User: The target is the carboxymuconolactone decarboxylase family protein from Nocardia, possibly one domain of it.
Target sequence: MRPSLDKVMPEAWEAAEAFSSAIRSAVLRRGLSAQETEFIKLRASQLNACAFCVELHSREARRAGIAQQQLDVLPAWRETGLFDERQRAVLAVAEAATVLPTTDESEADLVGARRVLGEEAFVAAEWVAVTINAFNRISILSRHTVRPRDTEGKIIR
Starting antibody Fv, with HC as the heavy chain and LC as the light: VH: QVQLQQPGAELVRPGASVKLSCKASGYTFTDDDINWFKQRPDQGLEWIGRIYPLVGETHYNQKFKDKAILTVDRSSSTAYMQLSSLTSEDSAVYYCTREDNYEGFYGEFDYWGQGTSVTVSS VL: DVVMTQTPLSLPVSLGDQASISCRSSQTLGPYTPPKYFHWYLQKPGQSPKLLIYKASERASGVPDRFSGSGSGTDFTLKISRVEAEDLGVYFCSQYFKQLTTFGGGTKLEIK

Modelled complex:
Amino acid sequence: MRPSLDKVMPEAWEAAEAFSSAIRSAVLRRGLSAQETEFIKLRASQLNACAFCVELHSREARRAGIAQQQLDVLPAWRETGLFDERQRAVLAVAEAATVLPTTDESEADLVGARRVLGEEAFVAAEWVAVTINAFNRISILSRHTVRPRDTEGKIIR
Amino acid sequence: QVQLQQPGAELVRPGASVKLSCKASGYTFTDDDINWFKQRPDQGLEWIGRIYPLVGETHYNQKFKDKAILTVDRSSSTAYMQLSSLTSEDSAVYYCTREDNYEGFYGEFDYWGQGTSVTVSS
Amino acid sequence: DVVMTQTPLSLPVSLGDQASISCRSSQTLGPYTPPKYFHWYLQKPGQSPKLLIYKASERASGVPDRFSGSGSGTDFTLKISRVEAEDLGVYFCSQYFKQLTTFGGGTKLEIK
């Protein structure tokens, strides 16, 4: 059983949370919406197979107003027309930043996303992707679990 | 059912040491931190420190750094707090708690022991 | 050092009254984090404290909906819409900040 990173080094966890919070605030000022942020976080979490992060960010995505149908098909977003131009751009950023090294295809995706989002929102999207990837790794290495919830959505403790 | 069992009372002499126990049951002992609190009559709660049972990592309130030592025995699912150089100021009820860190949030003490009343008298 | 100031220190009520308890922290957590590290506890006479409200506004399991919590930054409030006899005791706020847990001094809810 591996120890949790946040419990052994809470000072590092607190710095990471402060960093993540600063990013959340800054990206709104740079023209990246809360929904766009949650698309990036959820998609990256799916790609990294972080069960804790997928459960968390599925809930946050719904709270941000993302339609359930979009969440249901998110793993196959390239195959459907349910995502608008900006949504596809931020999803492409999440893919390119998460599946490394980059390829000719993912580099082309980044070029396209930059054109769609503009410089400030594109950099903001990349910061969100970098940040969620760090938290995915913290949770995976710490073996953060998904707790079951009752029919009212409360954690069963 | 999650339970934290503490002995009810300890009577000790000034200058002595005491080792308080907190036996956990009803959950995986190594999953959650154990925190310790001091409460004197008609006063608030003071946080002493916490221990992560899986590895024994400890974090202390600076006020108690030279007073308290937190340990665990994983095989018996028991946390311990040793208080040294006891004075009348150490007479208090001492609680152990489970801290629920789900979703990375700290400070949620969801289960408390019944407390051990320590009386330091000459 | 963080100081958590609760007001009032004593709150005499009649059963059925609305009650409101305030807690102010001497340290801001910054604009990014405050509610998730702020909690309320109830200690009934002769008992251990019990978690009442976590993350400023979430009721713990078994806590009736007459209890509500709110606030952000440095100012937090606990409200009881209709006080019942089982609600009597001492209420504590708490905050986790830079690896330190700090409790307020308590508010005693008691019968007039």
Residues are numbered sequentially along each chain. The structures are modelled, and the binding changes come from how favorably a structure predictor rates each variant's interface, so nothing here has been measured. Suppose someone swapped in HC Y102->W, in CDR-H3. Would that be an upgrade for binding?

Expert: No, more of a wash by prediction, so the working design keeps Y102. The tyrosine packs on target F52, R147 and I155, and its side chain hydrogen-bonds to the backbone of R147. W102 keeps only the packing on R147. Nearby, HC N101 gains a hydrogen bond to target K7. One likely reason for the small effect is that one large aromatic replaces another.

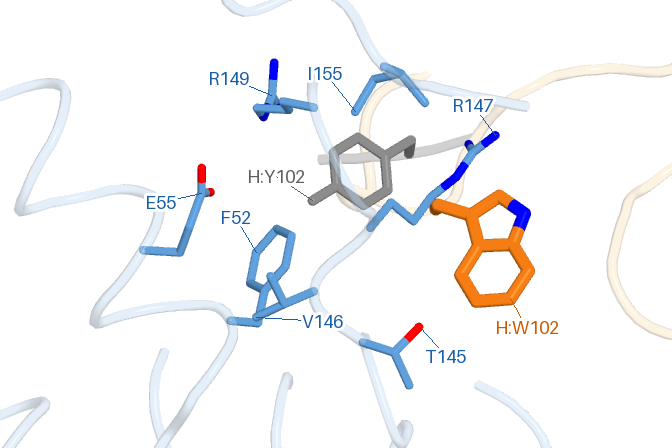
HC Y102->W, with the old side chain in gray, the new one in orange and target residues, including F52, R147 and I155, in blue. The close-ups each come from a single predicted structure, whose polar contacts are dashed; the discussion ignores those that don't recur across predictions.

User: Take a mutant with two changes, HC D31->N in CDR-H1 and LC Y37->L in CDR-L1. Does binding rise?

Expert: No, it is predicted to stay flat, and neither change is kept. HC residue 31 meets target K7 through its backbone, and N31 still makes that hydrogen bond. On the light chain, Y37 hydrogen-bonds to target E17, while L37 has no steady contact with the target. LC K36 next door still forms its salt bridge with E17, which may be why losing the tyrosine's bond costs so little.

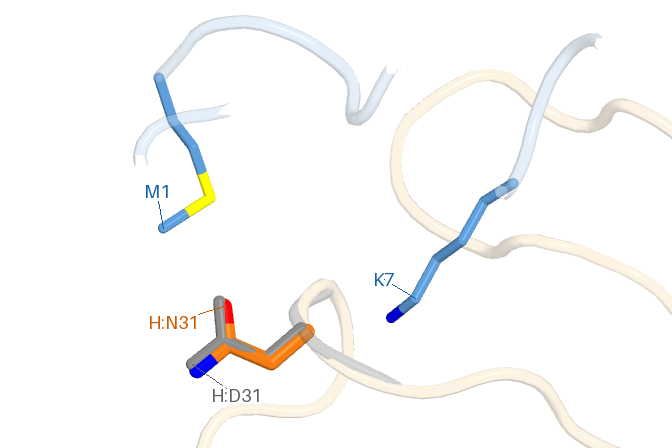
HC D31->N, shown with target residues M1 and K7.

User: I need a binder at least as good as the working design. Does the mutant with HC D100->L in CDR-H3 and LC Y32->W in CDR-L1 clear that bar?

Expert: No, it is predicted to fall short. HC D100 forms salt bridges with target R147 and R157; L100 can only pack on R147. LC Y32 has no steady target contact, whereas W32 packs on E17 and A18. HC D32 also picks up a salt bridge with R147, but HC E57 loses its packing on V8 and HC Y102 its hydrogen bond to the R147 backbone. The missing negative charge between two arginines is a plausible cause, though the two changes came together and can't be separated. The working design stays as it was.

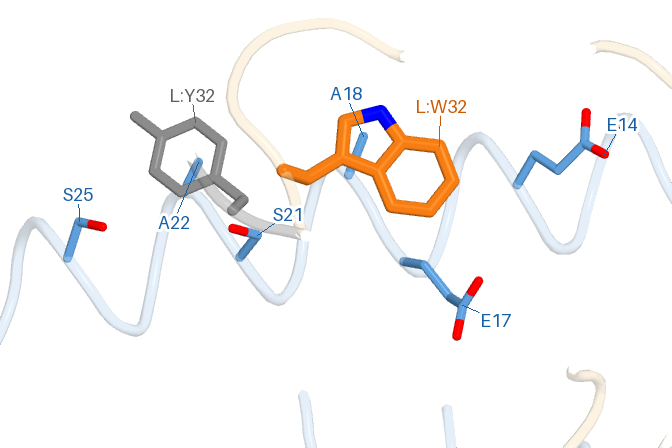
LC Y32->W, shown with target residues including E14, E17, A18 and S21.

User: How does the mutant with HC Y102->I and LC Q99->R, the latter in CDR-L3, bind compared with the working design?

Expert: It is predicted to bind about as well, so the working design is unchanged. I102 gives up all of the tyrosine's contacts and packs on target T145 instead. LC Q99 packs on P10 and E11 and hydrogen-bonds to E14 through its backbone; R99 still packs on P10 and forms a salt bridge with E14. Opposite charges suit that light-chain spot, and this may offset a loss at 102, but the pair doesn't show whether it does.

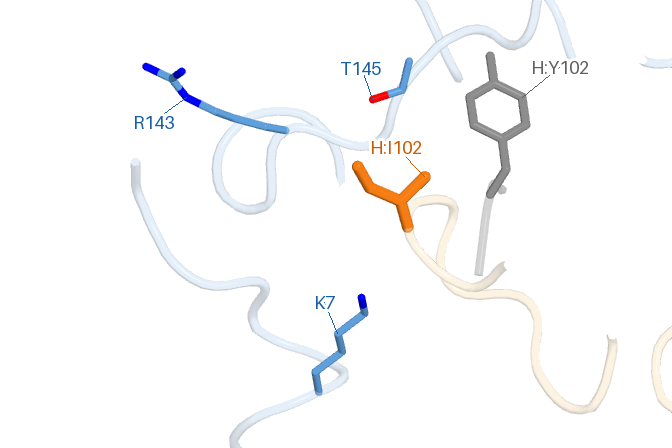
HC Y102->I, with the old binder laid onto the new pose, shown with target residues K7, R143 and T145.

User: Suppose someone swapped in LC K98->N and LC Q99->A, side by side in CDR-L3. Would that be an upgrade?

Expert: No, the prediction is another wash, and both original residues stay. Residue 98 only grazes target E14, as lysine or as asparagine. A99 loses the glutamine's packing on P10 and E11 but keeps the backbone hydrogen bond to E14, and LC Y32 gains packing on A18. Since the bond at 99 comes from the backbone, trimming the side chain leaves it in place, which probably softens the change.

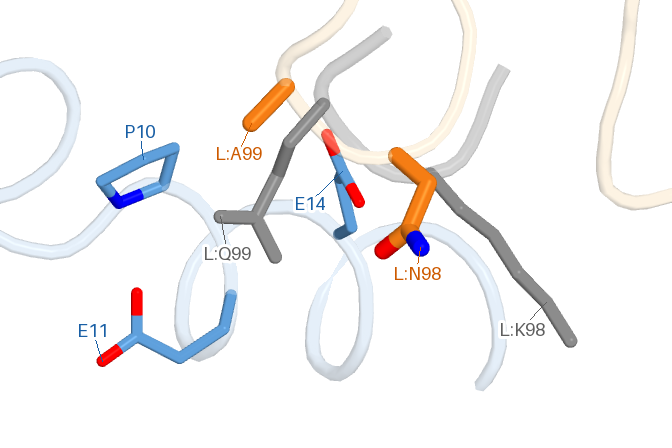
LC K98->N and LC Q99->A, shown with target residues P10, E11 and E14.

User: Determine whether binding rises after HC Y52->F in CDR-H2 together with LC T33->N in CDR-L1.

Expert: No, it is predicted to fall a long way, and the working design keeps Y52 and T33. HC Y52 packs on target P3, K7 and V8, and its side chain hydrogen-bonds to the backbone of S4. F52 retains only the packing on K7. HC L54 also loses M1, and HC E57 loses V8. LC residue 33 goes from no steady contact to a marginal one with R24. Phenylalanine lacks tyrosine's hydroxyl, so the lost hydrogen bond is a likely contributor, though the pairing leaves some doubt.

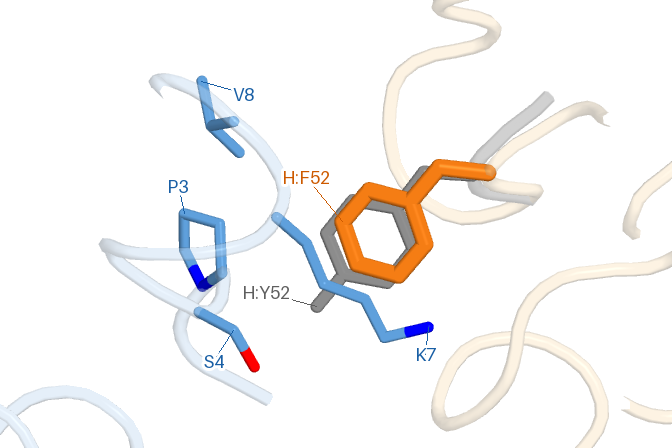
HC Y52->F, shown with target residues P3, S4, K7 and V8.

User: Does the LC K98->L mutant, a single change in CDR-L3, at least hold level with the working design?

Expert: Yes, it is predicted to match it, without surpassing it, so K98 stays. Lysine and leucine alike make only slight contact with target E14, and no other contact changes. A side chain that does so little at the interface can apparently lose its charge without much consequence.

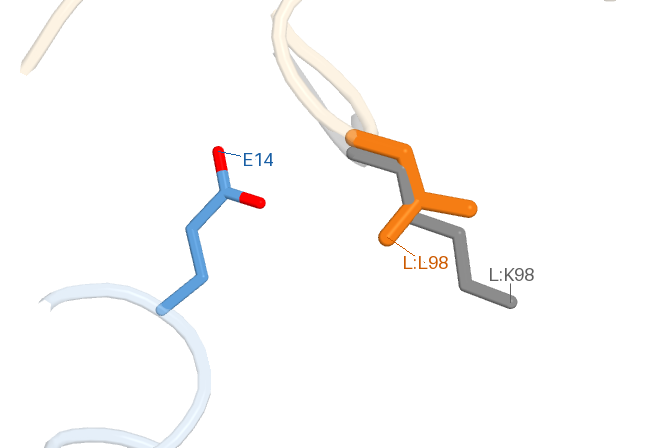
LC K98->L, shown with target residue E14.

User: Describe how the HC E103->F mutant binds compared with the working design. That's CDR-H3 again.

Expert: It is predicted to bind more tightly, so F103 is carried forward into the working design. E103 packs on target F52 and forms salt bridges with R59 and R149, but it also lies near E55, which has the same charge. F103 gives up those salt bridges and packs on D6, W13, F52 and H144. HC F105 now packs on I155 and R157, and HC N101 hydrogen-bonds to K7. There are losses too, including backbone hydrogen bonds from HC D31 to K7 and from HC G104 to W13. The probable gain is an aromatic ring set among aromatic target residues.

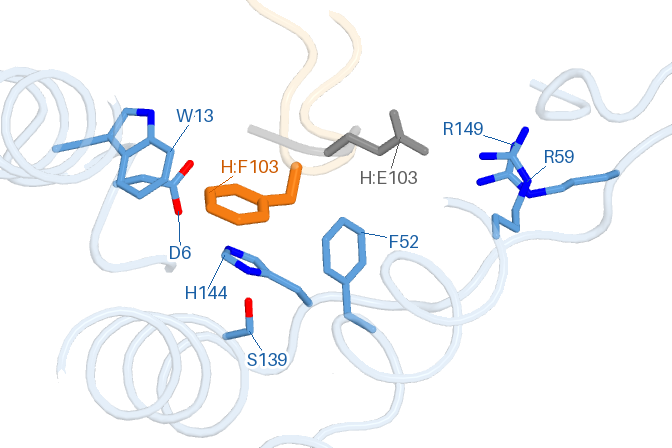
HC E103->F, shown with target residues including D6, W13, F52 and H144.

User: With F103 in place, suppose someone swapped in HC E99->D, early in CDR-H3. An upgrade?

Expert: No, a downgrade by prediction, so E99 stays. Glutamate makes only marginal contact with target K7, and the shorter aspartate makes none that is steady. The larger differences lie elsewhere: HC F105 loses its packing on I155 and R157, and HC Y106 loses its hydrogen bond to W13, while HC D31 regains its backbone bond to K7. The direct contacts at 99 don't explain why so small a change has these effects.

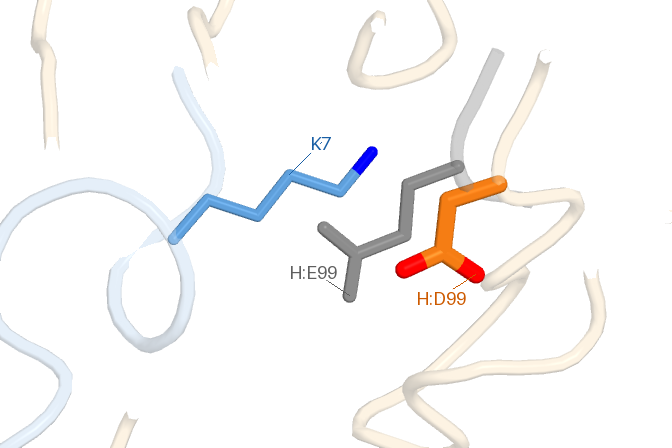
HC E99->D, shown with target residue K7.

User: Does binding rise after HC L54->R in CDR-H2 plus HC Y106->E in CDR-H3?

Expert: No, it is predicted to fall, and neither change is adopted. L54 packs on target M1 and P3, but R54 only grazes M1. In the working design Y106 hydrogen-bonds to D6 and W13 and packs on K7 and W13. E106 forms a salt bridge with K7 but sits near D6, another negative charge. HC Y52 also loses its contacts with P3, S4 and K7. Putting charge where leucine met a nonpolar patch may be part of the problem, but the two changes can't be told apart.

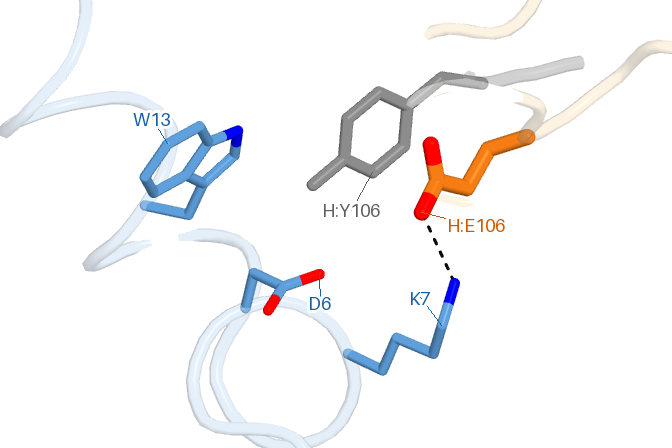
HC Y106->E, shown with target residues D6, K7 and W13.

User: Does the mutant with HC Y52->P and HC Y102->H clear the bar set by the working design?

Expert: No, it is predicted to fall far short, and both tyrosines stay. P52 has no steady contact with the target, so the packing on P3, K7 and V8 and the hydrogen bond to S4's backbone all go. H102 hydrogen-bonds to T145 and R147 and packs on R147, but loses F52 and I155. The whole binding pose shifts, and HC L54 and H59 lose their packing as well. Proline can't replace tyrosine's ring or hydroxyl, which fits the result, though the share due to histidine is unknown.

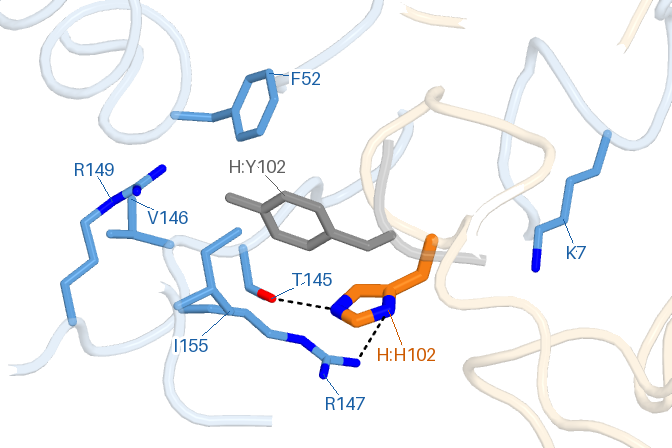
HC Y102->H, shown with target residues including F52, T145, R147 and I155.

User: How does the HC N101->Q mutant, in CDR-H3, bind compared with the working design?

Expert: More weakly, according to the prediction, so N101 is retained. Asparagine both packs on target K7 and hydrogen-bonds to it; Q101 keeps the packing and loses the bond. HC L54 also loses M1, HC Y106 its bond to W13, and LC E58 its salt bridge with K154. The two side chains share the same polar group, so glutamine's extra length is the likeliest source of the trouble.

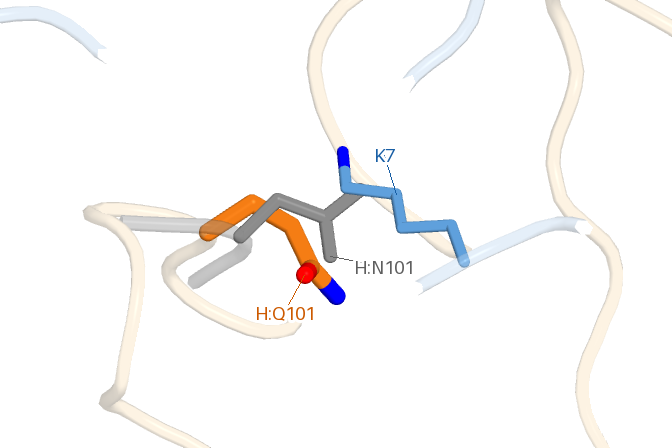
HC N101->Q, shown with target residue K7.

User: Back to position 103. Suppose someone swapped in HC F103->D. Would that be an upgrade?

Expert: No, the model predicts a downgrade, and F103 stays. D103 still packs on target F52 but loses D6, W13 and H144. HC F105 drops its contacts with I155 and R157, and HC Y106 its bond to D6. The backbone bonds from HC D31 to K7 and from HC G104 to W13 return, evidently without making up the difference. A small charged side chain is a poor substitute for an aromatic ring here.

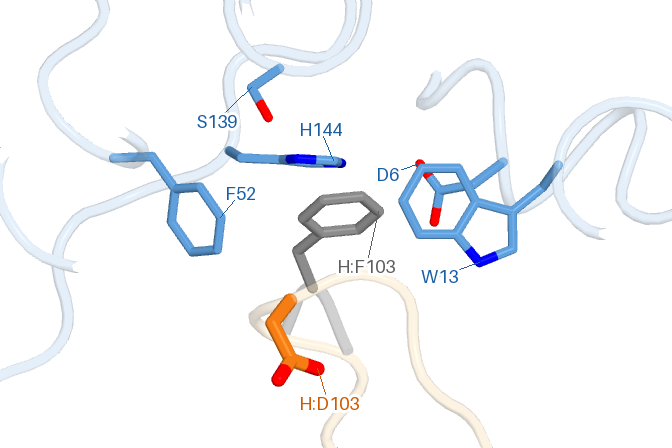
HC F103->D, shown with target residues including D6, W13, F52 and H144.

User: Determine whether binding rises after HC Y106->G.

Expert: No, it is predicted to fall, so Y106 remains. Glycine has no side chain to offer, and the tyrosine's hydrogen bonds to target D6 and W13 disappear along with its packing on K7 and W13. Neighbors suffer too: HC N101 loses its bond to K7, F103 its packing on D6, and F105 its packing on I155. Losing a large side chain that both packs and hydrogen-bonds is a reasonable explanation.

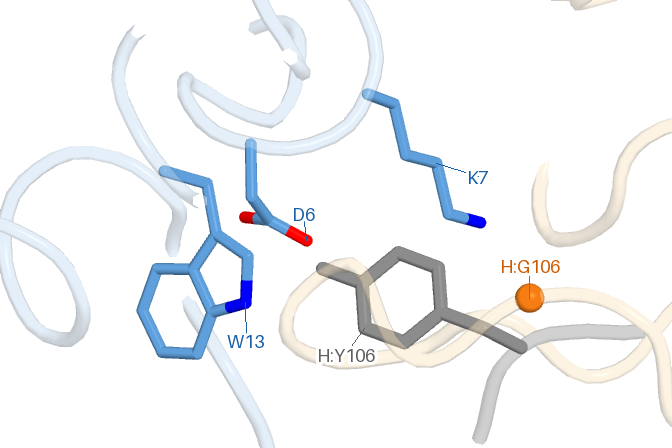
HC Y106->G, shown with target residues D6, K7 and W13.

User: Does the HC F103->T mutant match the working design or better it?

Expert: Neither; it is predicted to fall short, and phenylalanine stays at 103. T103 packs on target F52 alone. HC Y102 loses F52 and I155, and HC F105 loses I155. HC D32 gains a salt bridge with R147, and HC D33 packs on K7. Threonine is uncharged, so charge can't be the whole story at 103; it is also much smaller than phenylalanine and has no ring.

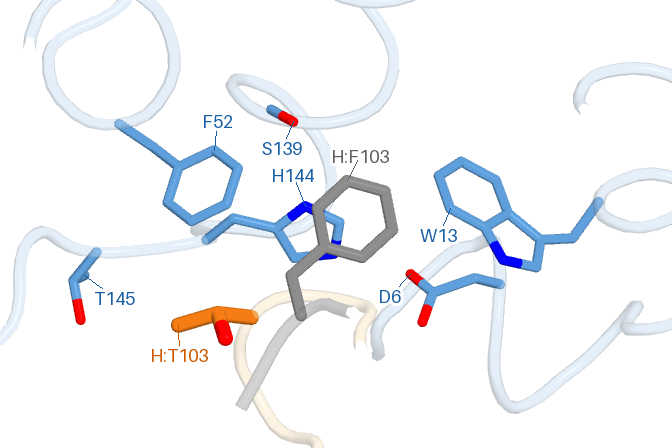
HC F103->T, shown with target residues including D6, W13, F52 and H144.

User: Now two changes in CDR-H2, HC L54->I and HC E57->I. How does that mutant bind compared with the working design?

Expert: More tightly, by prediction, and both changes are carried forward. I54 packs on target M1 and P3 just as leucine does. E57 only grazes V8, while I57 packs on it properly. HC Y106 trades its hydrogen bond to D6 for one to E17 and no longer packs on W13, and HC H59 loses P10. A nonpolar side chain facing a valine is the likely benefit, but the two changes were made together, so the credit can't be assigned.

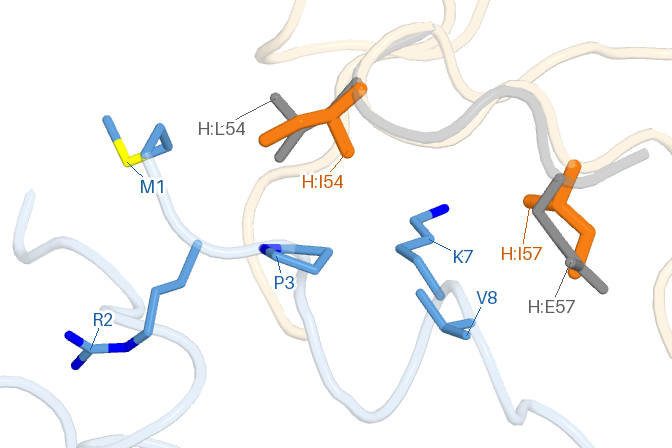
HC L54->I and HC E57->I, shown with target residues including M1, P3, K7 and V8.

User: On top of those, suppose someone swapped in HC Y102->K. Would it be an upgrade?

Expert: No, a severe downgrade by prediction, so Y102 stays. The tyrosine's packing on target F52, R147 and I155 vanishes, and K102 only grazes T145. HC F103 shifts onto T145, losing D6 and W13, while HC F105 swaps I155 for F52. A positive charge is a poor fit beside target R147, and lysine has no ring to replace the lost packing.

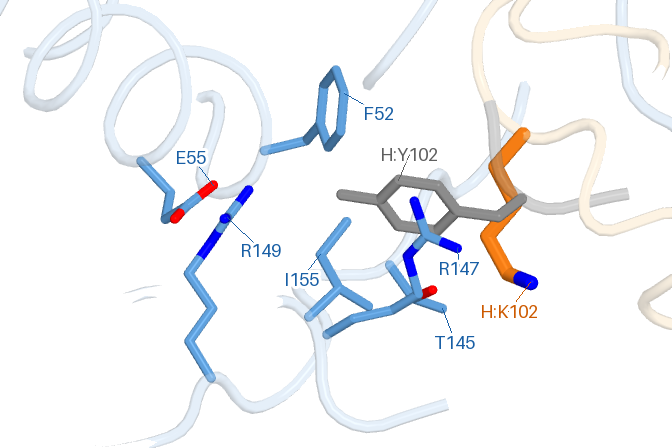
HC Y102->K, shown with target residues including F52, T145, R147 and I155.

User: Which design comes out best overall?

Expert: The one carrying HC E103->F, L54->I and E57->I, with the light chain unchanged. It is predicted to bind far better than the starting design, and its modelled interface is a confident one.
Best design: VH: QVQLQQPGAELVRPGASVKLSCKASGYTFTDDDINWFKQRPDQGLEWIGRIYPIVGITHYNQKFKDKAILTVDRSSSTAYMQLSSLTSEDSAVYYCTREDNYFGFYGEFDYWGQGTSVTVSS VL: DVVMTQTPLSLPVSLGDQASISCRSSQTLGPYTPPKYFHWYLQKPGQSPKLLIYKASERASGVPDRFSGSGSGTDFTLKISRVEAEDLGVYFCSQYFKQLTTFGGGTKLEIK

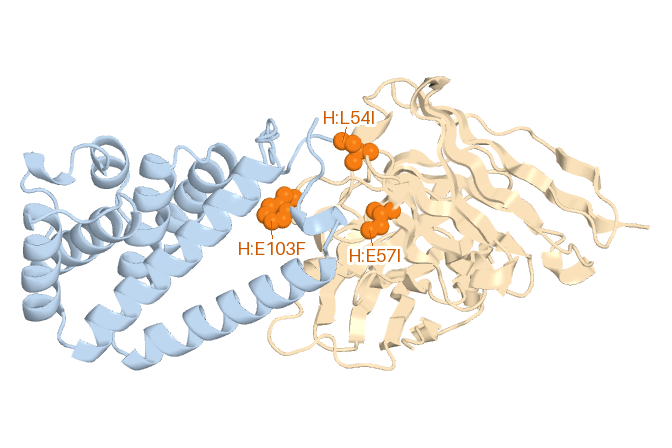
The whole final complex, with the target in pale blue, the binder in pale orange and the side chains that differ from the start as orange spheres.

User: So what does this target want from a binder?

Expert: The predictions favor a heavy-chain-led interface built on aromatic and nonpolar packing, with charge placed selectively.

At HC 103, they favor phenylalanine, which reaches target D6, W13, F52 and H144; glutamate, aspartate and threonine all rank lower. At HC 102, keep a sizeable nonpolar or aromatic side chain against F52, R147 and I155. Tryptophan holds level, as does isoleucine when paired with a light-chain change, but lysine is strongly disfavored. At HC 106, keep tyrosine for its bonds to W13 and E17: glycine alone is worse, and glutamate did poorly in a pair.

HC Y52 looks valuable for packing on P3, K7 and V8 and bonding to S4's backbone. Both replacements did very badly, though each had a companion change. Isoleucines at HC 54 and 57 suit the M1, P3 and V8 patch as a pair, while arginine at 54 appeared in a losing one.

Polar positions are exacting as well. HC N101 fits K7 better than glutamine does, and HC E99 is better left alone, for reasons the contacts leave unclear. An acidic residue at HC 100 makes sense facing R147 and R157, though its replacement was only seen alongside another change.

The light chain is more forgiving. Changes at LC 98 and 99 leave the prediction about level, as does losing Y37 in a pair. LC K36 with E17 and LC E58 with K154 are sensible charge pairs to keep, though neither residue was varied.

Above all, avoid positive charge at HC 102, small or acidic side chains at HC 103, and the loss of the tyrosines at HC 52 and 106.